A nanobody against a ribonuclease R winged-helix domain

The starting design was a 113-residue nanobody, set against a ribonuclease R winged-helix domain-containing protein, of which the sequence here may be just one domain. Nothing was measured in the lab: the structures and every effect on binding were predicted by a model.

Target sequence: MGFKELLKEDQRLVILRSLHDMTGYEANESILDSCLDTYGHNISRDAVRTHLAWLEEQGFIEIRSVLDCQVAKLTGRGEDVATGQAVVPGVKRPRA

Starting nanobody: QVQLQESGGGLVQAGGSLRLSCAASGNISPLAPMGWYRQAPGKEREFVAAIFFQDDTEYADSVKGRFTISRDNAKNTVYLQMNSLKPEDTAVYYCASDGDRYWGQGTQVTVSS

Backbone model:
Amino acid sequence: MGFKELLKEDQRLVILRSLHDMTGYEANESILDSCLDTYGHNISRDAVRTHLAWLEEQGFIEIRSVLDCQVAKLTGRGEDVATGQAVVPGVKRPRA
Amino acid sequence: QVQLQESGGGLVQAGGSLRLSCAASGNISPLAPMGWYRQAPGKEREFVAAIFFQDDTEYADSVKGRFTISRDNAKNTVYLQMNSLKPEDTAVYYCASDGDRYWGQGTQVTVSS
């Protein structure tokens, strides 16, 4: 696995862990973009939306739209991945 | 806008050690993921190691247990400690940031048998 692939998998982990830390386990895409920045990931809003679509397809989050802004909410399966209780291809394993 | 400068390469006997350094400057966060690639003559560039937020590290299978990546955020510098070197480790080693978005010019490592 190369650095570029690891980078994307880490970005997905940051999104899931950020949601896990939020009240109600949800956040809008702008907040998630900011969370990624604090972990050293400076990516576009389109890249965030691409990750959210992928995570929803896997069943790790649910997405709703509010005034053209996506809101993501962590699922129970997504919580297992965020905490490392489940390890799945496409999401980096959380640090112990 | 981001400048990466590798150093520490050289000639070493098999079984020996080298420590590579990569100094980063310019508009780059000290939290940005950093890594090392290498390229032997006539071969494709391959991943060696990467370091993420809070020193979370990843390694290629071929170097696990022999190489250690680390960084000093105060100096904005990433290190690759290479132990138990083999002739197969001979390559130009490149520092990279944000996956493969930014690259250094490389440093030659030659391991003699």
């Amino acid at each position: 696995m190369g650095f570029k692939e690891l980078l994307k998998e880490d970005q997905r982990l940051v999104i899931l862990r950020s949601l896990h830390d939020m009240t109600g386990y949800e956040a809008n895409e702008s907040i998630l973009d900011s969370c990624l920045d604090t972990y050293g990931h400076n990516i576009s809003r389109d890249a965030v939306r691409t990750h959210l679509a992928w995570l929803e397809e896997q069943g790790f989050i649910e997405i709703r739209s509010v005034l053209d802004c996506q809101v993501a909410k962590l699922t129970g399966r997504g919580e297992d991945v965020a905490t490392g209780q489940a390890v799945v291809p496409g999401v980096k394993r959380p640090r112990a | 806008q981001v400048q990466l400068q590798e150093s520490g390469g050289g000639l070493v006997q098999a079984g020996g050690s080298l420590r590579l350094s990569c100094a980063a400057s310019g508009n780059i966060s000290p939290l940005a993921p950093m890594g090392w690639y290498r390229q032997a003559p006539g071969k494709e560039r391959e991943f060696v190691a990467a370091i993420f937020f809070q020193d979370d590290t990843e390694y290629a299978d071929s170097v696990k247990g022999r190489f250690t990546i680390s960084r000093d955020n105060a100096k904005n510098t990433v290190y690759l400690q290479m132990n138990s070197l083999k002739p197969e480790d001979t390559a130009v080693y490149y520092c990279a940031s944000d996956g493969d978005r930014y690259w250094g010019q490389g440093t030659q490592v030659t391991v003699s048998s």

Residues are numbered sequentially along each chain, not by an antibody numbering scheme. The binder sat against a hydrophobic patch formed by F3, L6 and L7 on the target's first helix. Its framework residues Y37 and F47, along with P33 in CDR1 and A50 and F52 in CDR2, gathered around target F3. CDR2 also reached two neighbouring areas. Binder F53 rested on target Y39, while binder Q54, D56 and E58 met a basic loop near the target's C-terminus. There, the backbone of Q54 hydrogen-bonded to target R95, and both acids formed salt bridges with target K92. Binder D56 also lay close to a like charge, target D10.

Each mutant was made from the working design, meaning the best one so far, and compared with it.

1. With F52→L in CDR2, predicted binding came out stronger than for the starting design. The phenylalanine had spread across target F3, L6, L7, D10 and K92, whereas the smaller leucine kept only D10 and K92. New contacts appeared elsewhere: binder S29 hydrogen-bonded to the backbone of target T38, binder L31 settled against target Y39, and the backbone of binder F53 bonded to target D10. Binder F47 lost touch with target G2, and binder D56 no longer crowded target D10. Removing the ring may have let the loops seat more comfortably. This mutant became the working design.

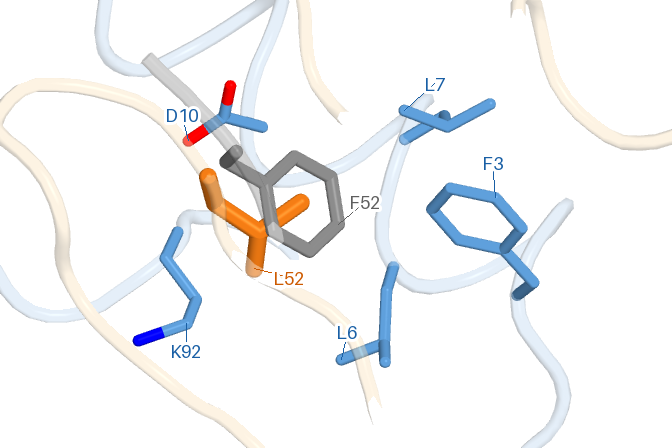
F52→L beside target F3, L6, L7, D10 and K92, with the old side chain in gray, the new one in orange and target residues in blue. Only one of the repeated predictions is pictured each time, with dashes for its possible hydrogen bonds; the text counts only contacts that most of the models share.

2. The D100→Y variant engaged the target less strongly in the model than the working design did. This CDR3 aspartate had formed a salt bridge with target K4. Tyrosine instead lay against target F3 and K4 and hydrogen-bonded to the backbone of F3. Those additions apparently did not make up for trading a small acid for a bulky, neutral ring beside a lysine, and the substitution was dropped.

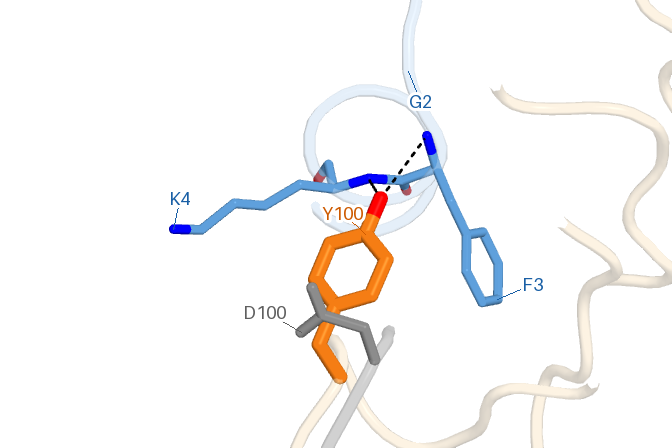
D100→Y with target G2, F3 and K4.

3. G35→M + A96→S + D98→V was predicted to be far looser than the working design. Binder G35 in CDR1 and A96 in CDR3 had only grazed target F3, and binder D98 had only grazed target L7. The mutant could not be placed reliably on the target, so there were no new contacts to read. Methionine may have needed room that glycine had left free, but any of the three changes could have been responsible. None was kept.

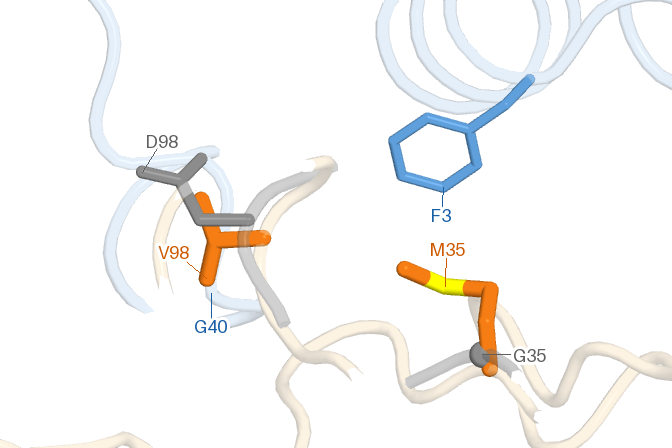
G35→M and D98→V with target F3 and G40.

4. The binder with G99→E in CDR3 was expected to bind about as avidly as the working design. Glycine had been at the fringe of target F3 and L7. Glutamate made a firmer contact with L7, while the salt bridge between binder D100 and target K4 disappeared. Either the gain and loss offset each other or neither mattered much, which suggests that the lost bridge may not fully explain the second mutant. Glycine stayed.

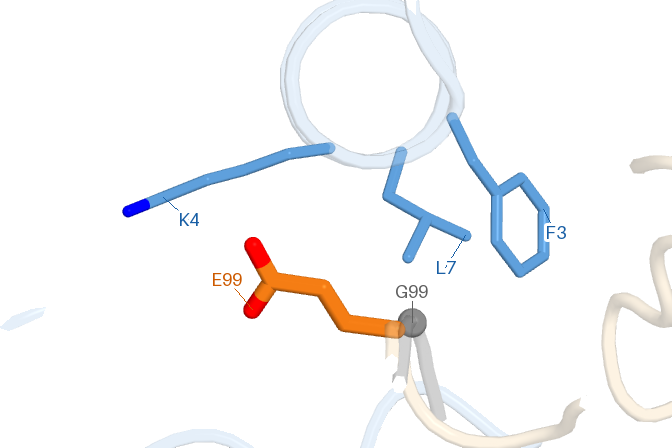
G99→E with target F3, K4 and L7.

5. With P33→S + G35→R + D98→A, the modelled binder held the target far less avidly. Binder P33 had nestled among target F3, L7, G40 and H41. Serine replaced that packing with hydrogen bonds to target D10 and H41 and a backbone pairing with Y39. Binder R35 leaned on target F3, and binder A98 paired its backbone with target G40. The whole nanobody shifted: its S29 and A32 came against target Y39, and S29 switched to a backbone pairing with target T38, but framework Y37 left target F3 and F47 left target L6. The extra hydrogen bonds seem to have been poor compensation for a loosened hydrophobic patch. The set was discarded.

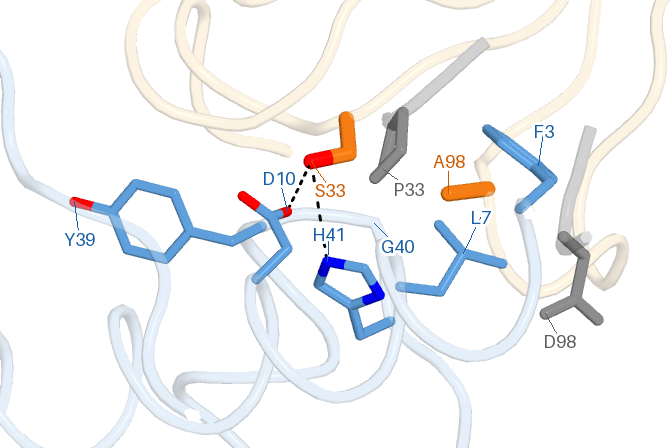
P33→S and D98→A with target F3, L7, D10, Y39, G40 and H41.

6. With A32→T + M34→N + L52→I, predicted binding came out much weaker than for the working design. In CDR1, A32 had brushed target Y39 and G40, and M34 had brushed target F3, while binder L52 had rested on target D10 and K92. No dependable bound arrangement emerged for the mutant. Position 34 usually points into a nanobody's core, where a polar asparagine would be unwelcome, and threonine and isoleucine both add branching close to the backbone. These possible causes could not be separated, and all three substitutions were dropped.

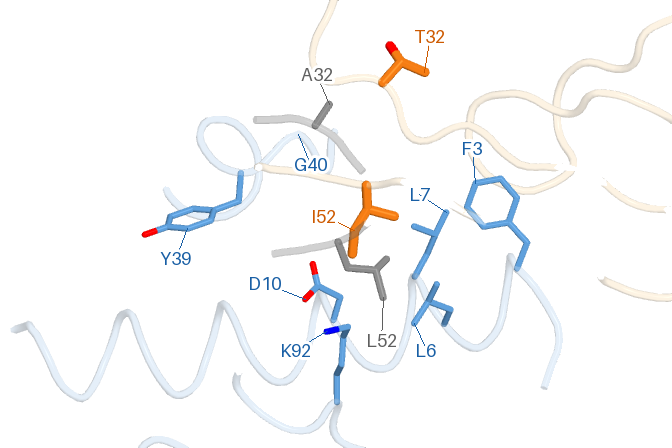
L52→I and A32→T with target F3, L6, L7, D10, Y39, G40 and K92.

7. The Q54→E + D56→N variant was predicted to engage the target more strongly than the working design. Binder E54 kept the backbone hydrogen bond to target R95 and added a salt bridge with target R17. Binder N56 gave up the aspartate's bridge to target K92, but hydrogen-bonded to the backbone of target R93 and R95 and lay against R95. In effect, a negative charge moved within CDR2 to meet an arginine, and in its old place was an amide, which can both donate and accept hydrogen bonds. Either change or both may have helped, and the pair was carried forward.

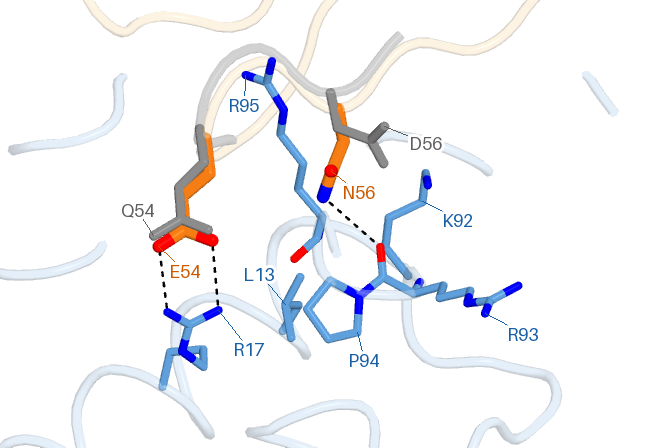
D56→N and Q54→E with target L13, R17, K92, R93, P94 and R95.

8. M34→A + A50→M + E58→F looked far looser than the working design in the prediction. Binder M34 had had little contact with target F3, binder A50 had sat directly against it, and binder E58 had touched target L6 while pairing with K92. The model found no convincing placement for the mutant. Methionine could have crowded F3, phenylalanine could not supply the salt bridge, and alanine may have left a cavity in the nanobody's core. The working design was retained.

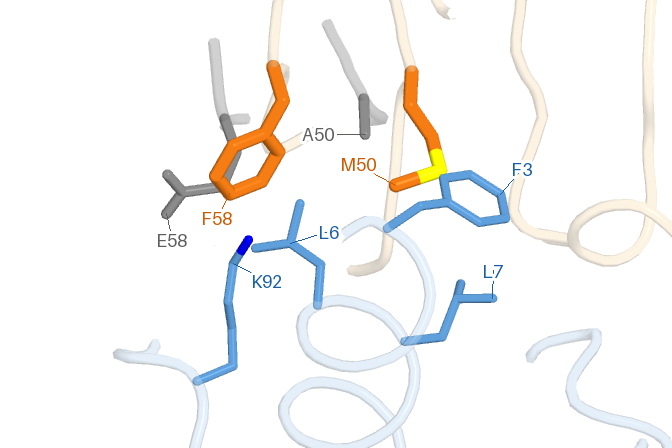
E58→F and A50→M with target F3, L6, L7 and K92.

9. The binder with G99→A was computed to bind about as avidly as the working design. Where glycine had skimmed target F3 and L7, alanine touched target K4. One methyl group at the edge of the interface evidently changed little, and it was not adopted.

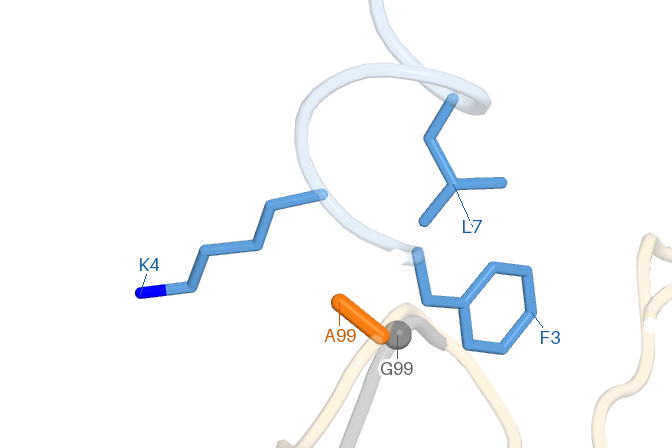
G99→A with target F3, K4 and L7.

10. With G99→S, the model had the binder holding the target much as before. Serine also met target K4, and its hydroxyl gained no hydrogen bond to the target. With glutamate, alanine and serine all making little difference, binder position 99 appeared tolerant but unrewarding. Glycine again stayed.

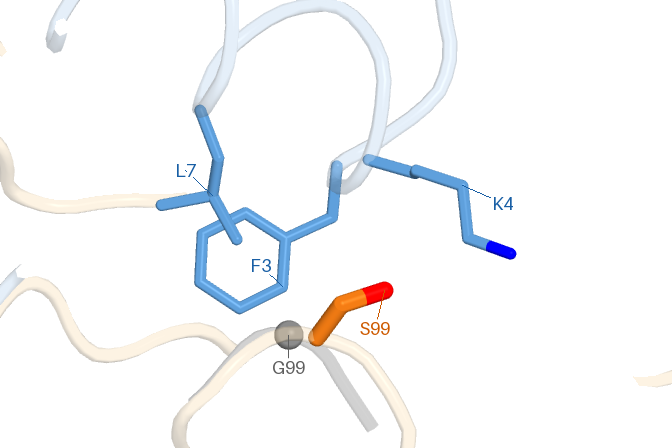
G99→S with target F3, K4 and L7.

11. With M34→L + E58→D + S97→H, predicted binding came out stronger than for the working design. Binder L34 remained as marginal to target F3 as methionine had been. The shorter D58 in CDR2 kept both the contact with target L6 and the salt bridge to K92, though it no longer lay along that lysine. In CDR3, S97 had had no steady contact, and histidine just reached target G40. Binder P33 lost its contact with target F3. These contacts do not explain the gain, which may have come from subtler changes in how the loops were supported. All three substitutions entered the working design.

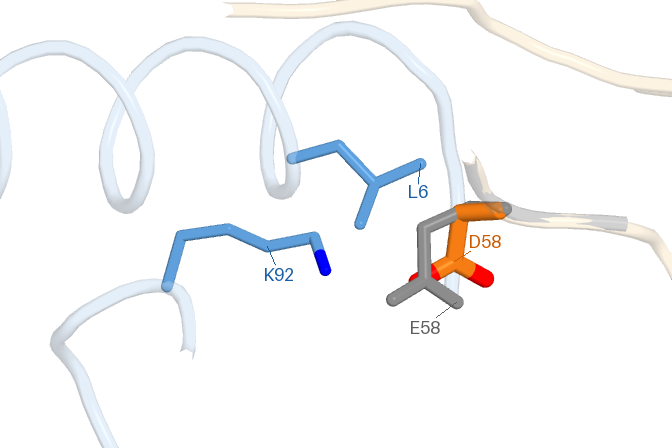
E58→D with target L6 and K92.

12. The L31→K variant engaged the target about as strongly in the model as the working design did. Both side chains at this CDR1 position rested against target Y39. Lysine's long hydrocarbon stem can probably stand in for leucine beside an aromatic ring, and its charge found no partner on the target. Leucine was kept.

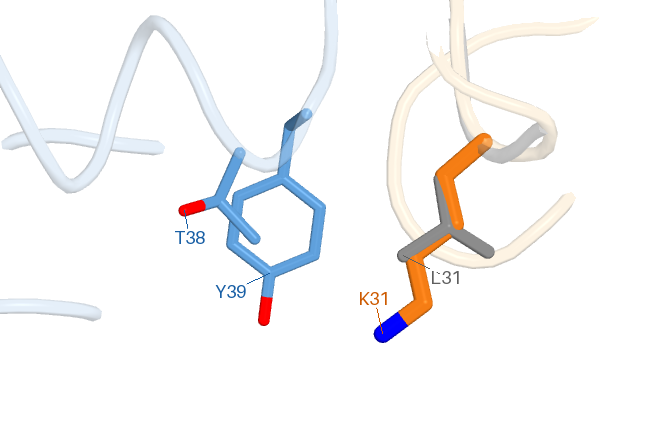
L31→K with target T38 and Y39.

13. L52→F + E54→L + A96→E was predicted to be far looser than the working design. Binder F52 regained its original contacts with target F3, L6 and L7, in addition to D10 and K92. Binder L54 lost both the salt bridge to target R17 and the backbone bond to R95, and binder E96 pressed against target F3, which alanine had only grazed. The mutant thus reversed an earlier gain, removed a charge pair and put an acid against a hydrophobic ring. Each plausibly contributed, and none was retained.

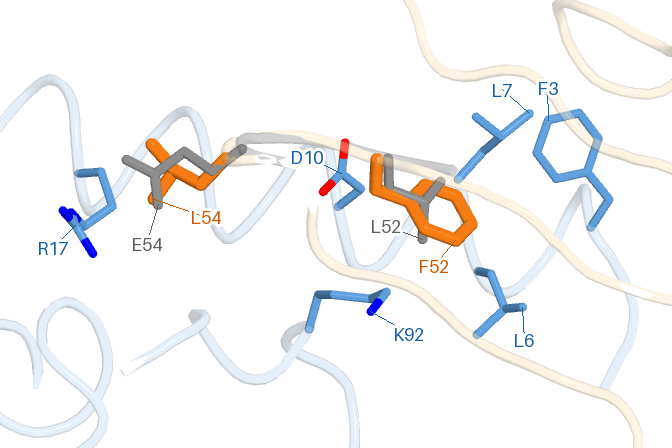
L52→F and E54→L with target F3, L6, L7, D10, R17 and K92.

14. The binder with L52→P + G99→I was expected to bind far less avidly than the working design. Binder L52 had lain against target D10 and K92, and binder G99 had skirted target F3, K4 and L7. The mutant's position on the target was too uncertain to interpret. Proline restricts the backbone and could have distorted CDR2, making it the likelier suspect given the earlier tolerance at position 99, although isoleucine was never tried there alone. Both were dropped.

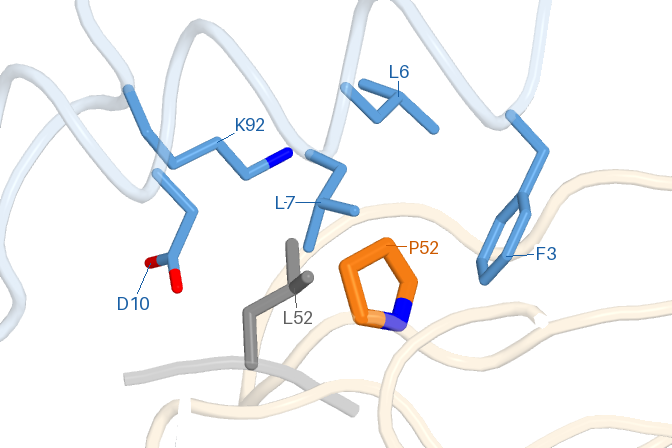
L52→P with target F3, L6, L7, D10 and K92.

15. With P33→G + D55→S, the modelled binder held the target far less avidly. Binder P33 had fitted against target L7, G40 and H41, whereas glycine made only a faint contact with Y39. In CDR2, S55 preserved the aspartate's backbone hydrogen bond to target R95, but the neighbouring E54 lost its own. Lost packing, a more flexible CDR1 and one less negative charge near the basic loop could all have played a part. Neither substitution was kept.

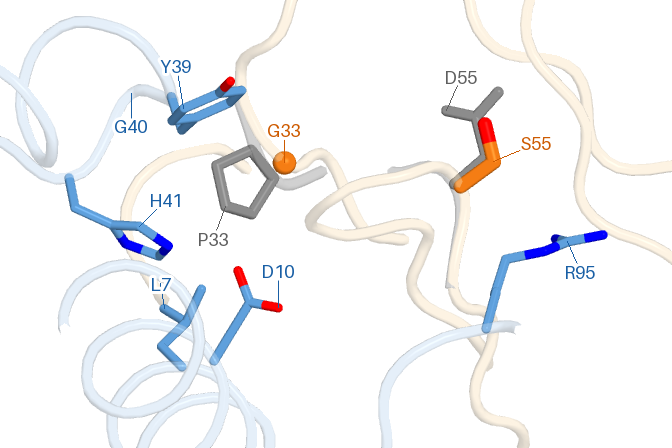
P33→G and D55→S with target L7, D10, Y39, G40, H41 and R95.

16. With G35→L + D55→N + D98→N, predicted binding came out much weaker than for the working design. Binder L35 pushed against target F3, binder N55 lost the backbone bond to target R95, and binder N98 only brushed target L7 and N42, much as aspartate had brushed F3 and L7. Binder L52 gained contact with target L6 and D100 with target F3, but A50 lost F3 and D100 lost its bridge to target K4. Leucine may have intruded on the space F3 occupied, while two acids were neutralised at the same time. The set was discarded.

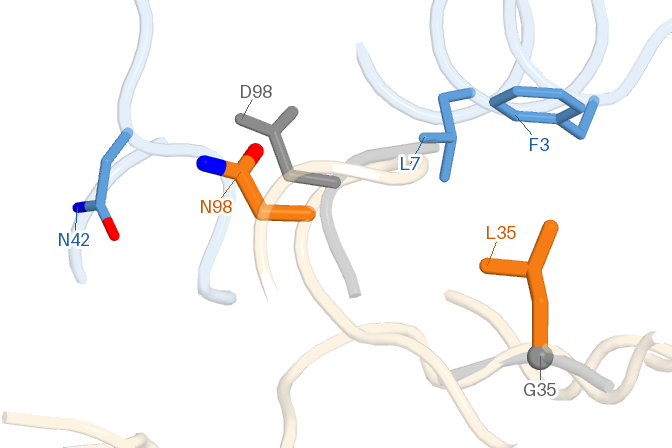
G35→L and D98→N with target F3, L7 and N42.

The best design overall was the eleventh mutant, carrying M34→L + F52→L + Q54→E + D56→N + E58→D + S97→H. It was predicted to bind far better than the starting design, and its interface was modelled with confidence.

Final nanobody: QVQLQESGGGLVQAGGSLRLSCAASGNISPLAPLGWYRQAPGKEREFVAAILFEDNTDYADSVKGRFTISRDNAKNTVYLQMNSLKPEDTAVYYCAHDGDRYWGQGTQVTVSS

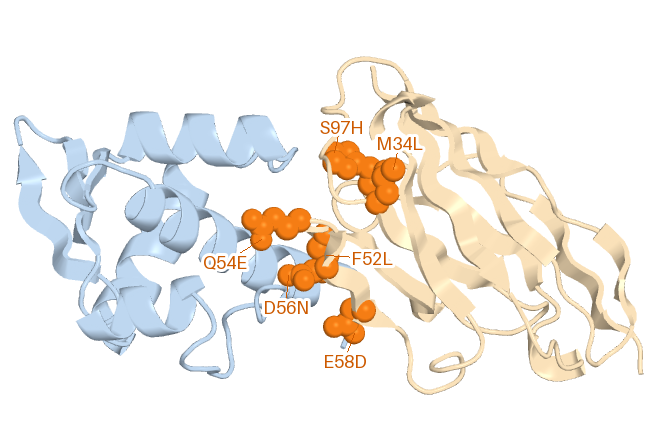
The final complex, with the target in pale blue, the binder in pale orange and the side chains that differ from the start as orange spheres.

On this target, the predictions favored a hydrophobic cradle with polar contacts around it. Binder Y37, F47 and a small A50 enclosed target F3, with F47 also covering L6, and binder P33 fitted against target L7, G40 and H41. Leucine was preferred to phenylalanine at binder position 52. Next to it, the aromatic F53 lay against target L13, V14, R17 and Y39 and bonded to D10 through its backbone. Binder S29 bonded to target T38, and either leucine or lysine at 31 served against target Y39.

Toward the target's basic residues, the favored design placed acids at binder positions 54, 58 and 100, facing R17, K92 and K4 respectively. Binder N56 offered an amide to the backbone of target R93 and R95, and the backbones of binder E54 and D55 also held R95. Binder position 99 accepted several side chains without benefit.

The predictions argued against tyrosine at binder position 100. They also disfavored mutants that replaced P33 or D55, put alanine or asparagine at 34, put isoleucine or proline at 52, removed the acid at 54 or 58, or enlarged G35, A50 or A96 near target F3. Those warnings are less specific, because each came from combined substitutions, and every change to binder G35 arrived together with a change to D98.